Fitting a nanobody to a Rieske domain

A phenylalanine on a strand of the target sits amid a cluster of nanobody side chains, with an aspartate close by. The target is a Rieske domain-containing protein from a Betaproteobacteria bacterium. Every structure and outcome here is a model's prediction, plausible but never checked by experiment.

Target sequence: MARIDVTEAVQSLGAGESRALAAGGEEIALCRGDSGVFAVADLCTHAHARLTDGFVLGDLIECPLHQAQYRLDTGELVEGPECPALRTFPLIEQGGRWFVET

Starting nanobody: QVQLVESGGGSVQAGGSLRLSCVASGDIRGLELFGWFRQAPGKEREGVAALFVDDGSAYYADSVKGRFTVSLDNAKNTVYLQMNSLKPEDTALYYCAAVRGTLLPGGDRINRQYWGQGTQVTVSA

Modelled complex:
Amino acid sequence: MARIDVTEAVQSLGAGESRALAAGGEEIALCRGDSGVFAVADLCTHAHARLTDGFVLGDLIECPLHQAQYRLDTGELVEGPECPALRTFPLIEQGGRWFVET
Amino acid sequence: QVQLVESGGGSVQAGGSLRLSCVASGDIRGLELFGWFRQAPGKEREGVAALFVDDGSAYYADSVKGRFTVSLDNAKNTVYLQMNSLKPEDTALYYCAAVRGTLLPGGDRINRQYWGQGTQVTVSA
């Protein structure tokens, strides 16, 4: 399991913004929701669309292709076609820096 | 820097039609995706339709497929939602939204989103 410093990426996000990045062999969406910043898989589970192409709605993210809505904190599907939960990645603040664990 | 203004909402009987408009203005270069969302009283805001600017691909929530059509008039910077065969369940405040993607130095892409104020659609039985 790798810990990757993503401090500049986290600091670049304003409210409702998302940023795609590759880290540790993973394609990750960093998203600033209402409750904080979250890291989720950038590929939607049912359509392989990129979630960073979609919309952040409070603490949810919506896939632009099929309007599946996932919780940013857990990856659980809230609305849309039945499909597996979105993978989430731990995002840890330590010493003023941010790390994603892959 | 980007403003979205919806219009065309109103009251209609079930089975009727409405066309919503969303005019985009300001610094609209780089808008990549338009979306229509709706929020009924006591419910979460939900996606209705989306349209990618580059190839015109459109996508719909299952509950509106075959009844609603999203389109873009680039000359007018206006996104439309044609709503046919309306049902009381379609009653909601409808929002237009847009996403701009920006490619950062180093290759990462950051997305910003913009929202309109909403237009009310009411469908009576």

Numbering is sequential along each chain, with no antibody scheme applied. All mutations are in the nanobody. Each mutant is built on and compared with the incumbent, the best design so far, which changes only when a mutant beats it.

Q: Ala97, in CDR3, rests against that phenylalanine, the target's Phe55. What does Ala97Trp do?

A: It underperforms badly in silico, and the model cannot place the nanobody with confidence. There is probably no room for so large a ring.

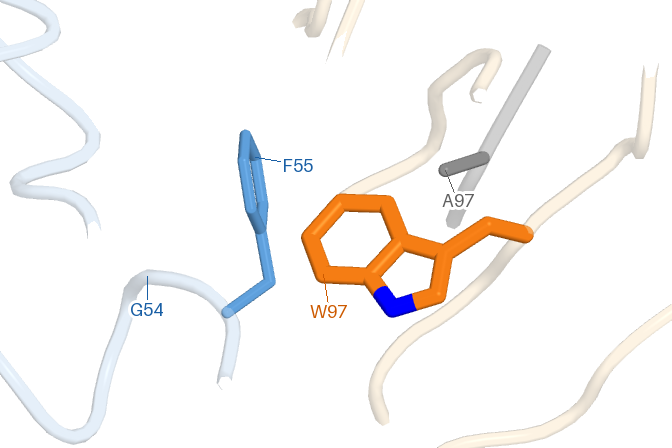
Ala97Trp beside target Gly54 and Phe55, with the old side chain in gray, the new one in orange and target residues in blue. Only one of the repeated predictions is pictured each time, with dashes for its possible hydrogen bonds; the text follows the consensus of the predictions, so the two can differ.

Q: Val99, also in CDR3, touches target Phe55 too. How does Val99Leu fare?

A: Predicted affinity is higher, and this becomes the incumbent. Leucine keeps the contact and reaches target Asp53 and Gly54, suggesting that a little extra length fills unused space.

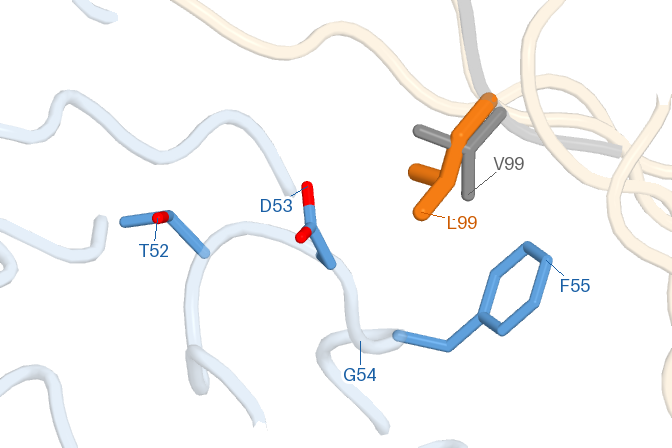
Val99Leu with target Thr52, Asp53, Gly54 and Phe55.

Q: In CDR3, Asp108 forms a salt bridge with target Arg19 and touches Leu21, while Ile110 lies against target Ser12 and Leu13. What about Asp108Tyr/Ile110Trp?

A: The pair underperforms in silico. Tyrosine lies along target Ala20, Leu21 and Ala22, and tryptophan meets target Ser12 and hydrogen-bonds to Glu17. The salt bridge goes, as does a backbone hydrogen bond from framework Ala61 to target Gln67. These losses may outweigh the gains, though this mutant cannot apportion blame.

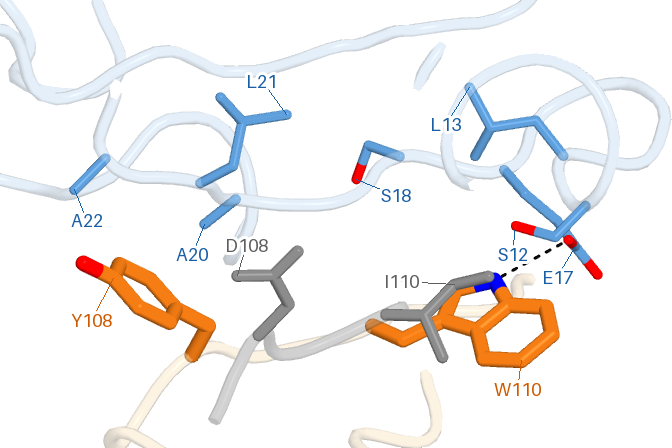
Asp108Tyr/Ile110Trp with target Ser12, Leu13, Glu17 and Ala20 to Ala22.

Q: Leu33, in CDR1, is another neighbor of target Phe55. Does Leu33Met change anything?

A: Predicted affinity is about the same, so leucine stays. Methionine retains Phe55 and adds target Pro64, apparently an even trade between similarly sized hydrophobic residues.

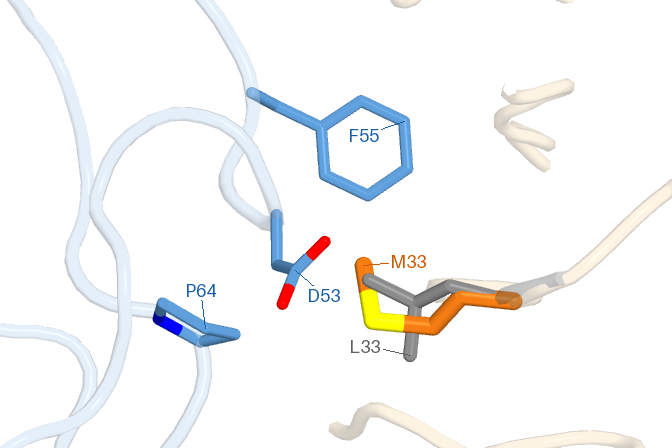
Leu33Met with target Asp53, Phe55 and Pro64.

Q: Leu99 covers target Asp53, Gly54 and Phe55. What happens with Leu99Tyr?

A: Predicted affinity is far lower, and no reliable pose emerges. A space that accepts valine and leucine may be too tight for a rigid aromatic ring.

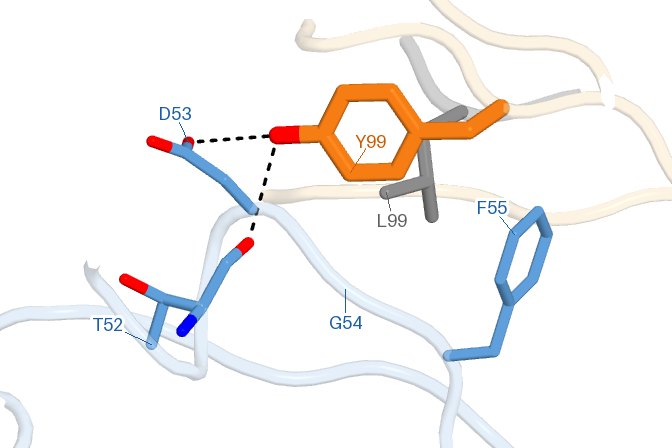
Leu99Tyr with target Thr52, Asp53, Gly54 and Phe55.

Q: Leu33 touches target Phe55, and Leu104 in CDR3 leans on target Arg19. How does Leu33Gly/Leu104Tyr do?

A: It underperforms by a wide margin in silico, leaving the binding mode uncertain. Glycine removes a hydrophobic side chain and tyrosine adds bulk elsewhere, so either or both could be responsible.

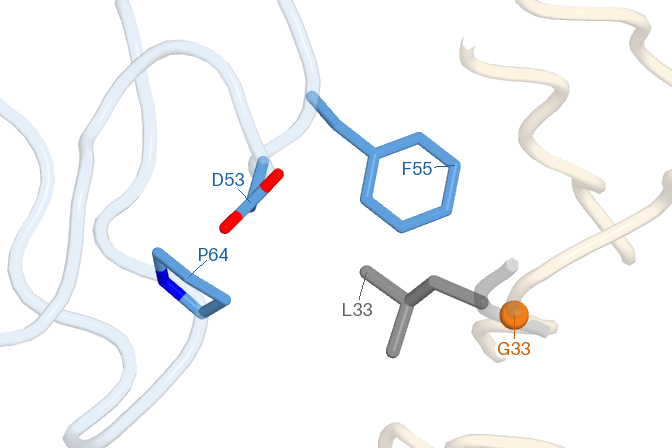
Leu33Gly with target Asp53, Phe55 and Pro64.

Q: Phe52, in CDR2, sits against target Pro64 and Leu65. What is the effect of Phe52Val?

A: The mutant has lower predicted affinity. Valine makes no lasting contact with the target, presumably because it is too short to reach this hydrophobic loop.

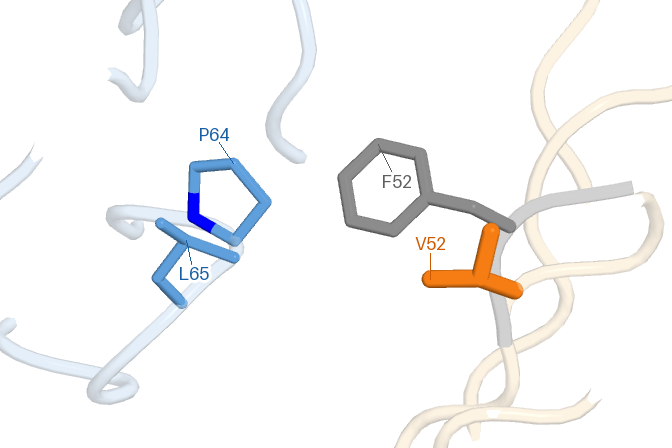
Phe52Val with target Pro64 and Leu65.

Q: Ala97 meets target Phe55 with just a methyl group. What does Ala97Ser bring?

A: Much lower predicted affinity, and no dependable pose. Size alone hardly explains this, but burying a hydroxyl could be costly. Taken with tryptophan, it suggests a position that needs to be both small and nonpolar.

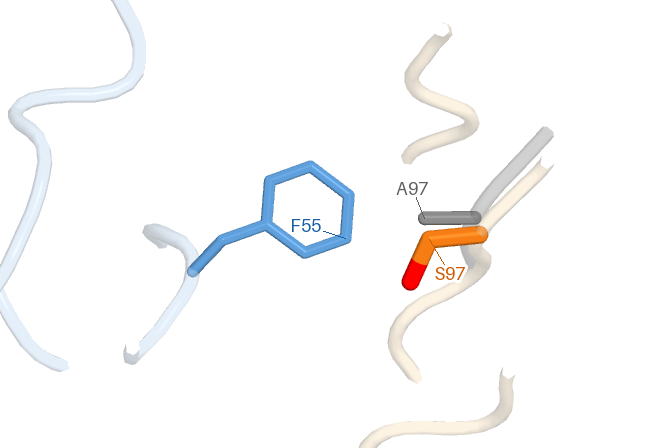
Ala97Ser with target Phe55.

Q: Asp108 pairs with target Arg19 and nestles against both it and Leu21. How does Asp108Glu compare?

A: It underperforms in silico. The salt bridge survives, but the close packing does not. The shorter acid seems to supply a fit that charge alone cannot.

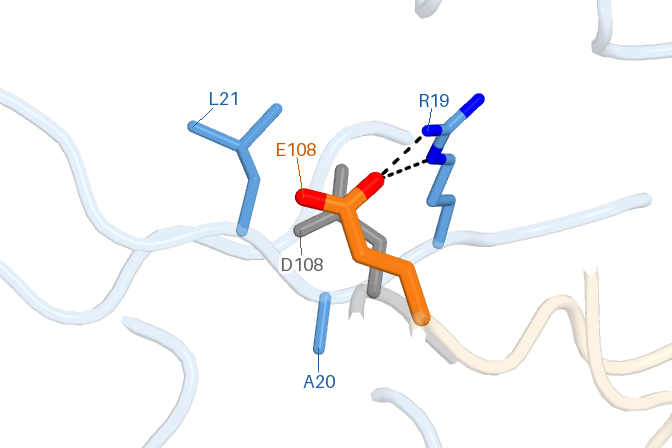
Asp108Glu with target Arg19, Ala20 and Leu21.

Q: Ile110 contacts target Ser12 and Leu13. Where does Ile110Arg land?

A: Roughly level with the incumbent in silico, so it is not kept. Arginine only grazes target Ser12, Glu17, Ser18 and Arg19, and the nanobody's Ala61 loses its bond to target Gln67. Neither contact, it seems, is essential.

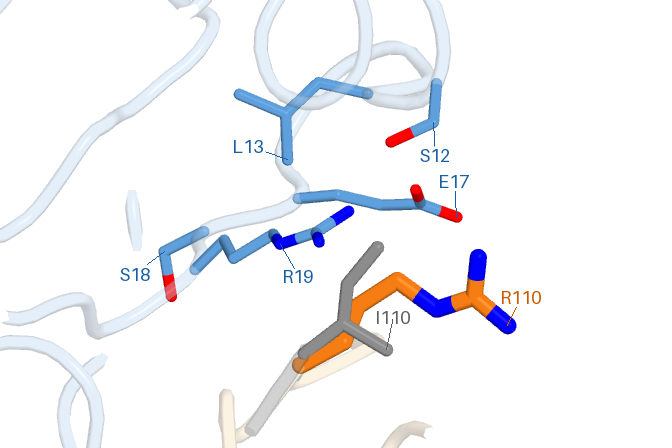
Ile110Arg with target Ser12, Leu13, Glu17, Ser18 and Arg19.

Q: Leu33 adjoins the ring of target Phe55. What comes of Leu33Phe?

A: Predicted affinity is lower. Phenylalanine touches target Phe55 and Pro64, just as methionine does, so the contacts don't explain the difference. A flexible aliphatic chain may simply fit more easily.

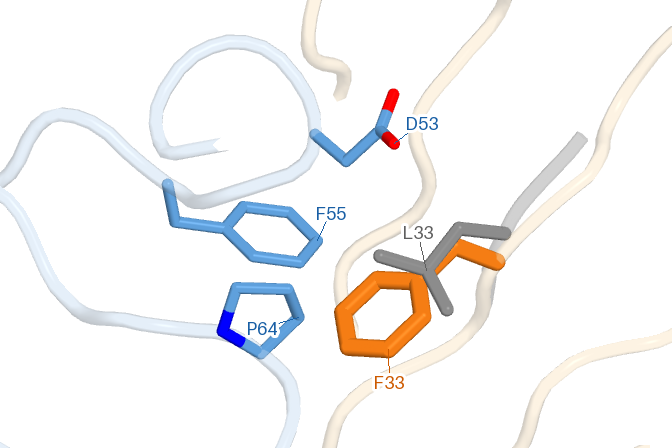
Leu33Phe with target Asp53, Phe55 and Pro64.

Q: Asp108 engages target Arg19 and Leu21. What does Asp108Tyr do alone?

A: This mutant underperforms in silico. Tyrosine touches Arg19 but cannot form the salt bridge. The nanobody's Leu104 also lets go of that arginine, while its Ile110 picks up target Glu17. Together with the glutamate result, this implies that both aspartate's charge and its shape matter.

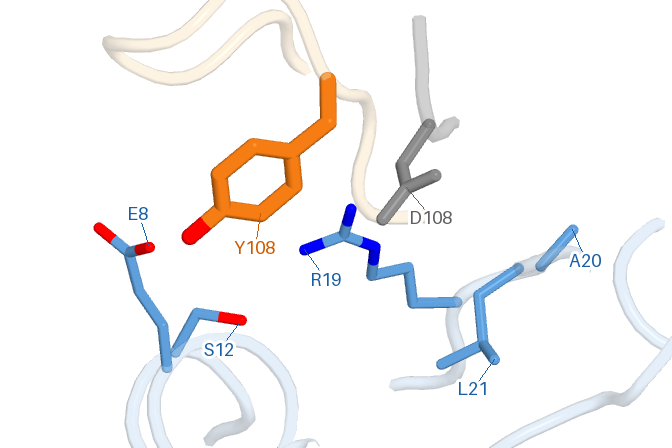
Asp108Tyr with target Glu8, Ser12, Arg19, Ala20 and Leu21.

Q: Gly30 in CDR1 and Gly101 in CDR3 have no consistent contact with the target. What about Gly30Ser/Gly101Thr?

A: The double mutant outperforms the incumbent in silico and replaces it. Neither new residue settles on the target, but the nanobody's Arg109 regains a hydrogen bond to target Thr52 seen in the starting design. Replacing glycines may steady the loops, though neither mutation can be credited individually.

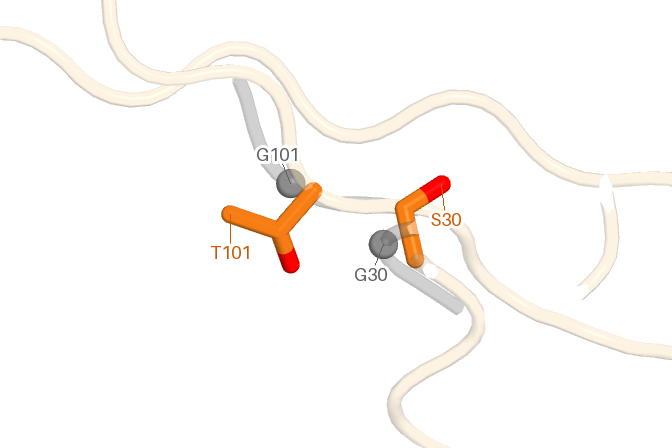
Gly30Ser/Gly101Thr, with no target residue near enough to draw.

Q: Leu104 lies against target Arg19. How does Leu104Pro fare?

A: Predicted affinity is much lower. Proline has no stable contact with the target, and its constrained backbone may also distort CDR3.

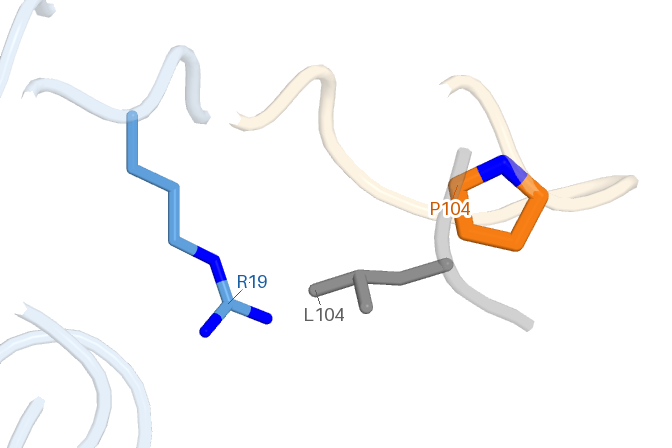
Leu104Pro with target Arg19.

Q: Asn111, in CDR3, pairs backbone to backbone with target Ser18 and hydrogen-bonds to the backbone of target Thr52. What does Asn111Glu do?

A: Predicted affinity is essentially unchanged, and asparagine stays. Glutamate trades the Thr52 bond for packing and brings a like charge near target Asp53. The backbone pairing persists, which may be why the swap is tolerated.

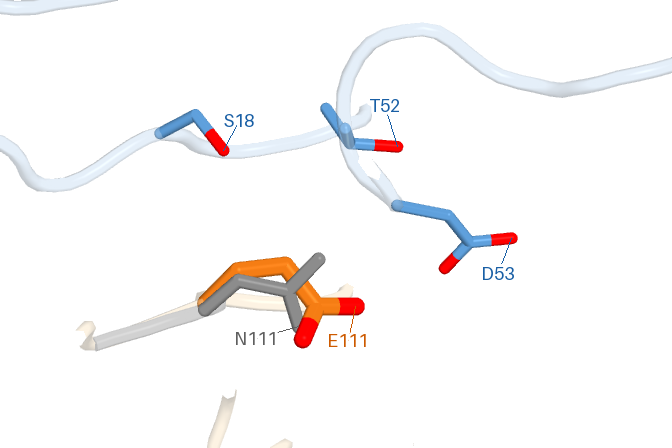
Asn111Glu with target Ser18, Thr52 and Asp53.

Q: Arg112, in CDR3, lies along target Glu17 and forms a salt bridge with it. What follows from Arg112Phe?

A: In silico it underperforms severely, with no trustworthy pose. Phenylalanine cannot complement the glutamate's charge, a likely reason for the drop.

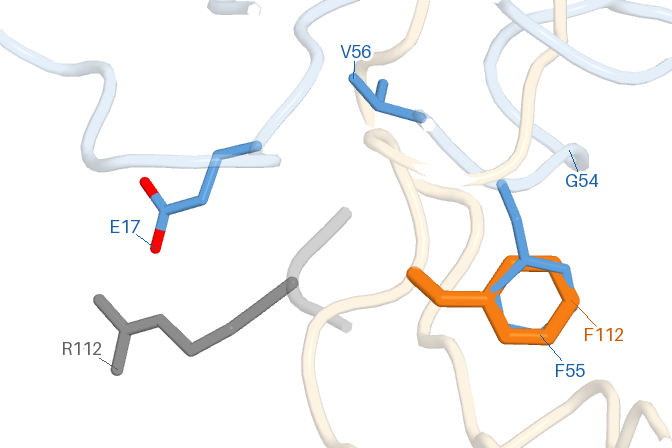
Arg112Phe, laid onto the earlier design's pose, with target Glu17, Gly54, Phe55 and Val56.

Q: Gln113, in CDR3, fits against target Gly16, Phe55 and Val56, hydrogen-bonding to the Val56 backbone. How does Gln113Tyr do?

A: Its predicted affinity is far lower, and the model settles on no clear arrangement. Tyrosine is probably too bulky here and poorly shaped to reproduce the hydrogen bond.

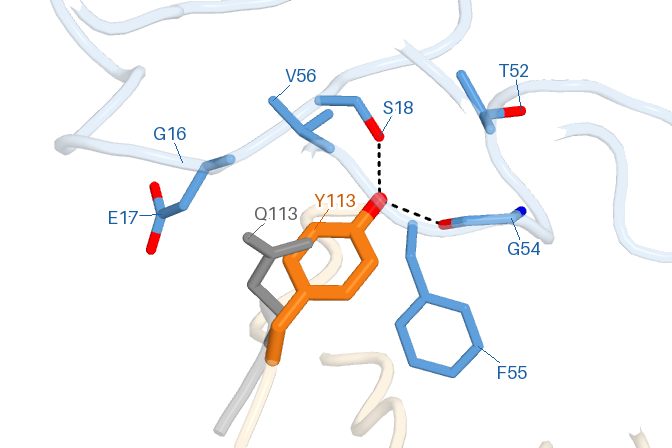
Gln113Tyr with target Gly16 to Ser18, Thr52 and Gly54 to Val56.

Q: Glu32, in CDR1, sits near target Asp53, which carries the same charge. What is the result of Glu32Leu?

A: It outperforms the incumbent in silico and takes its place. Leucine rests against Asp53, so a likely repulsion gives way to a packing contact.

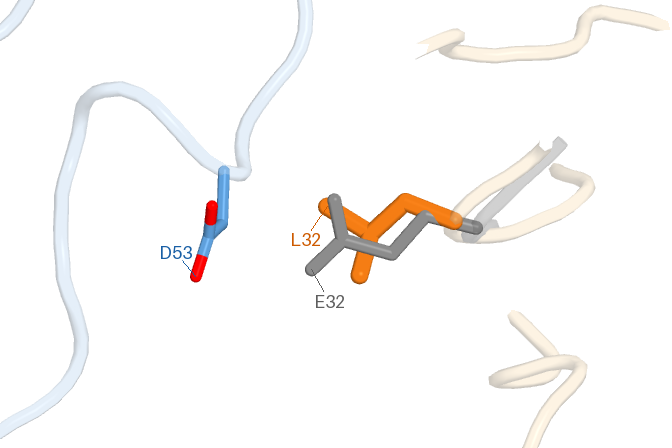
Glu32Leu with target Asp53.

The best design overall is Gly30Ser/Glu32Leu/Val99Leu/Gly101Thr. Its predicted affinity is far higher than that of the starting nanobody, though the modelled interface is only moderately confident.

Final nanobody: QVQLVESGGGSVQAGGSLRLSCVASGDIRSLLLFGWFRQAPGKEREGVAALFVDDGSAYYADSVKGRFTVSLDNAKNTVYLQMNSLKPEDTALYYCAALRTTLLPGGDRINRQYWGQGTQVTVSA

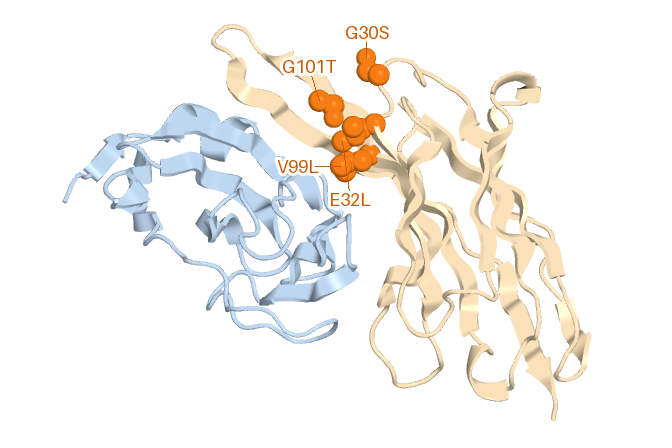
The final complex, with the target in pale blue, the nanobody in pale orange and the mutated side chains as orange spheres.

So what does this target want? Around its Phe55, the predictions favor closely fitted nonpolar side chains on the nanobody: alanine at 97, leucine at 99, and leucine or methionine at 33. Framework Phe37 and Trp115, never mutated, complete that cluster. They also favor leucine over glutamate at 32, beside target Asp53, and the reach of phenylalanine at 52, against target Pro64 and Leu65.

In CDR3, the predictions favor Asp108 and Leu104 at target Arg19, Arg112 opposite target Glu17, and Gln113 bonded to the backbone of target Val56. The nanobody's Arg109, also untested, forms salt bridges with target Asp42 and Asp53. Positions 110 and 111 look more forgiving, and away from the interface, Ser30 with Thr101 is preferred to the two glycines.

The predictions argue against aromatic rings at nanobody positions 33, 97, 99, 108, 112 and 113, a hydroxyl at 97, a longer acid at 108 and proline at 104. Matching the size and charge of each spot appears to count for more than touching more of the target.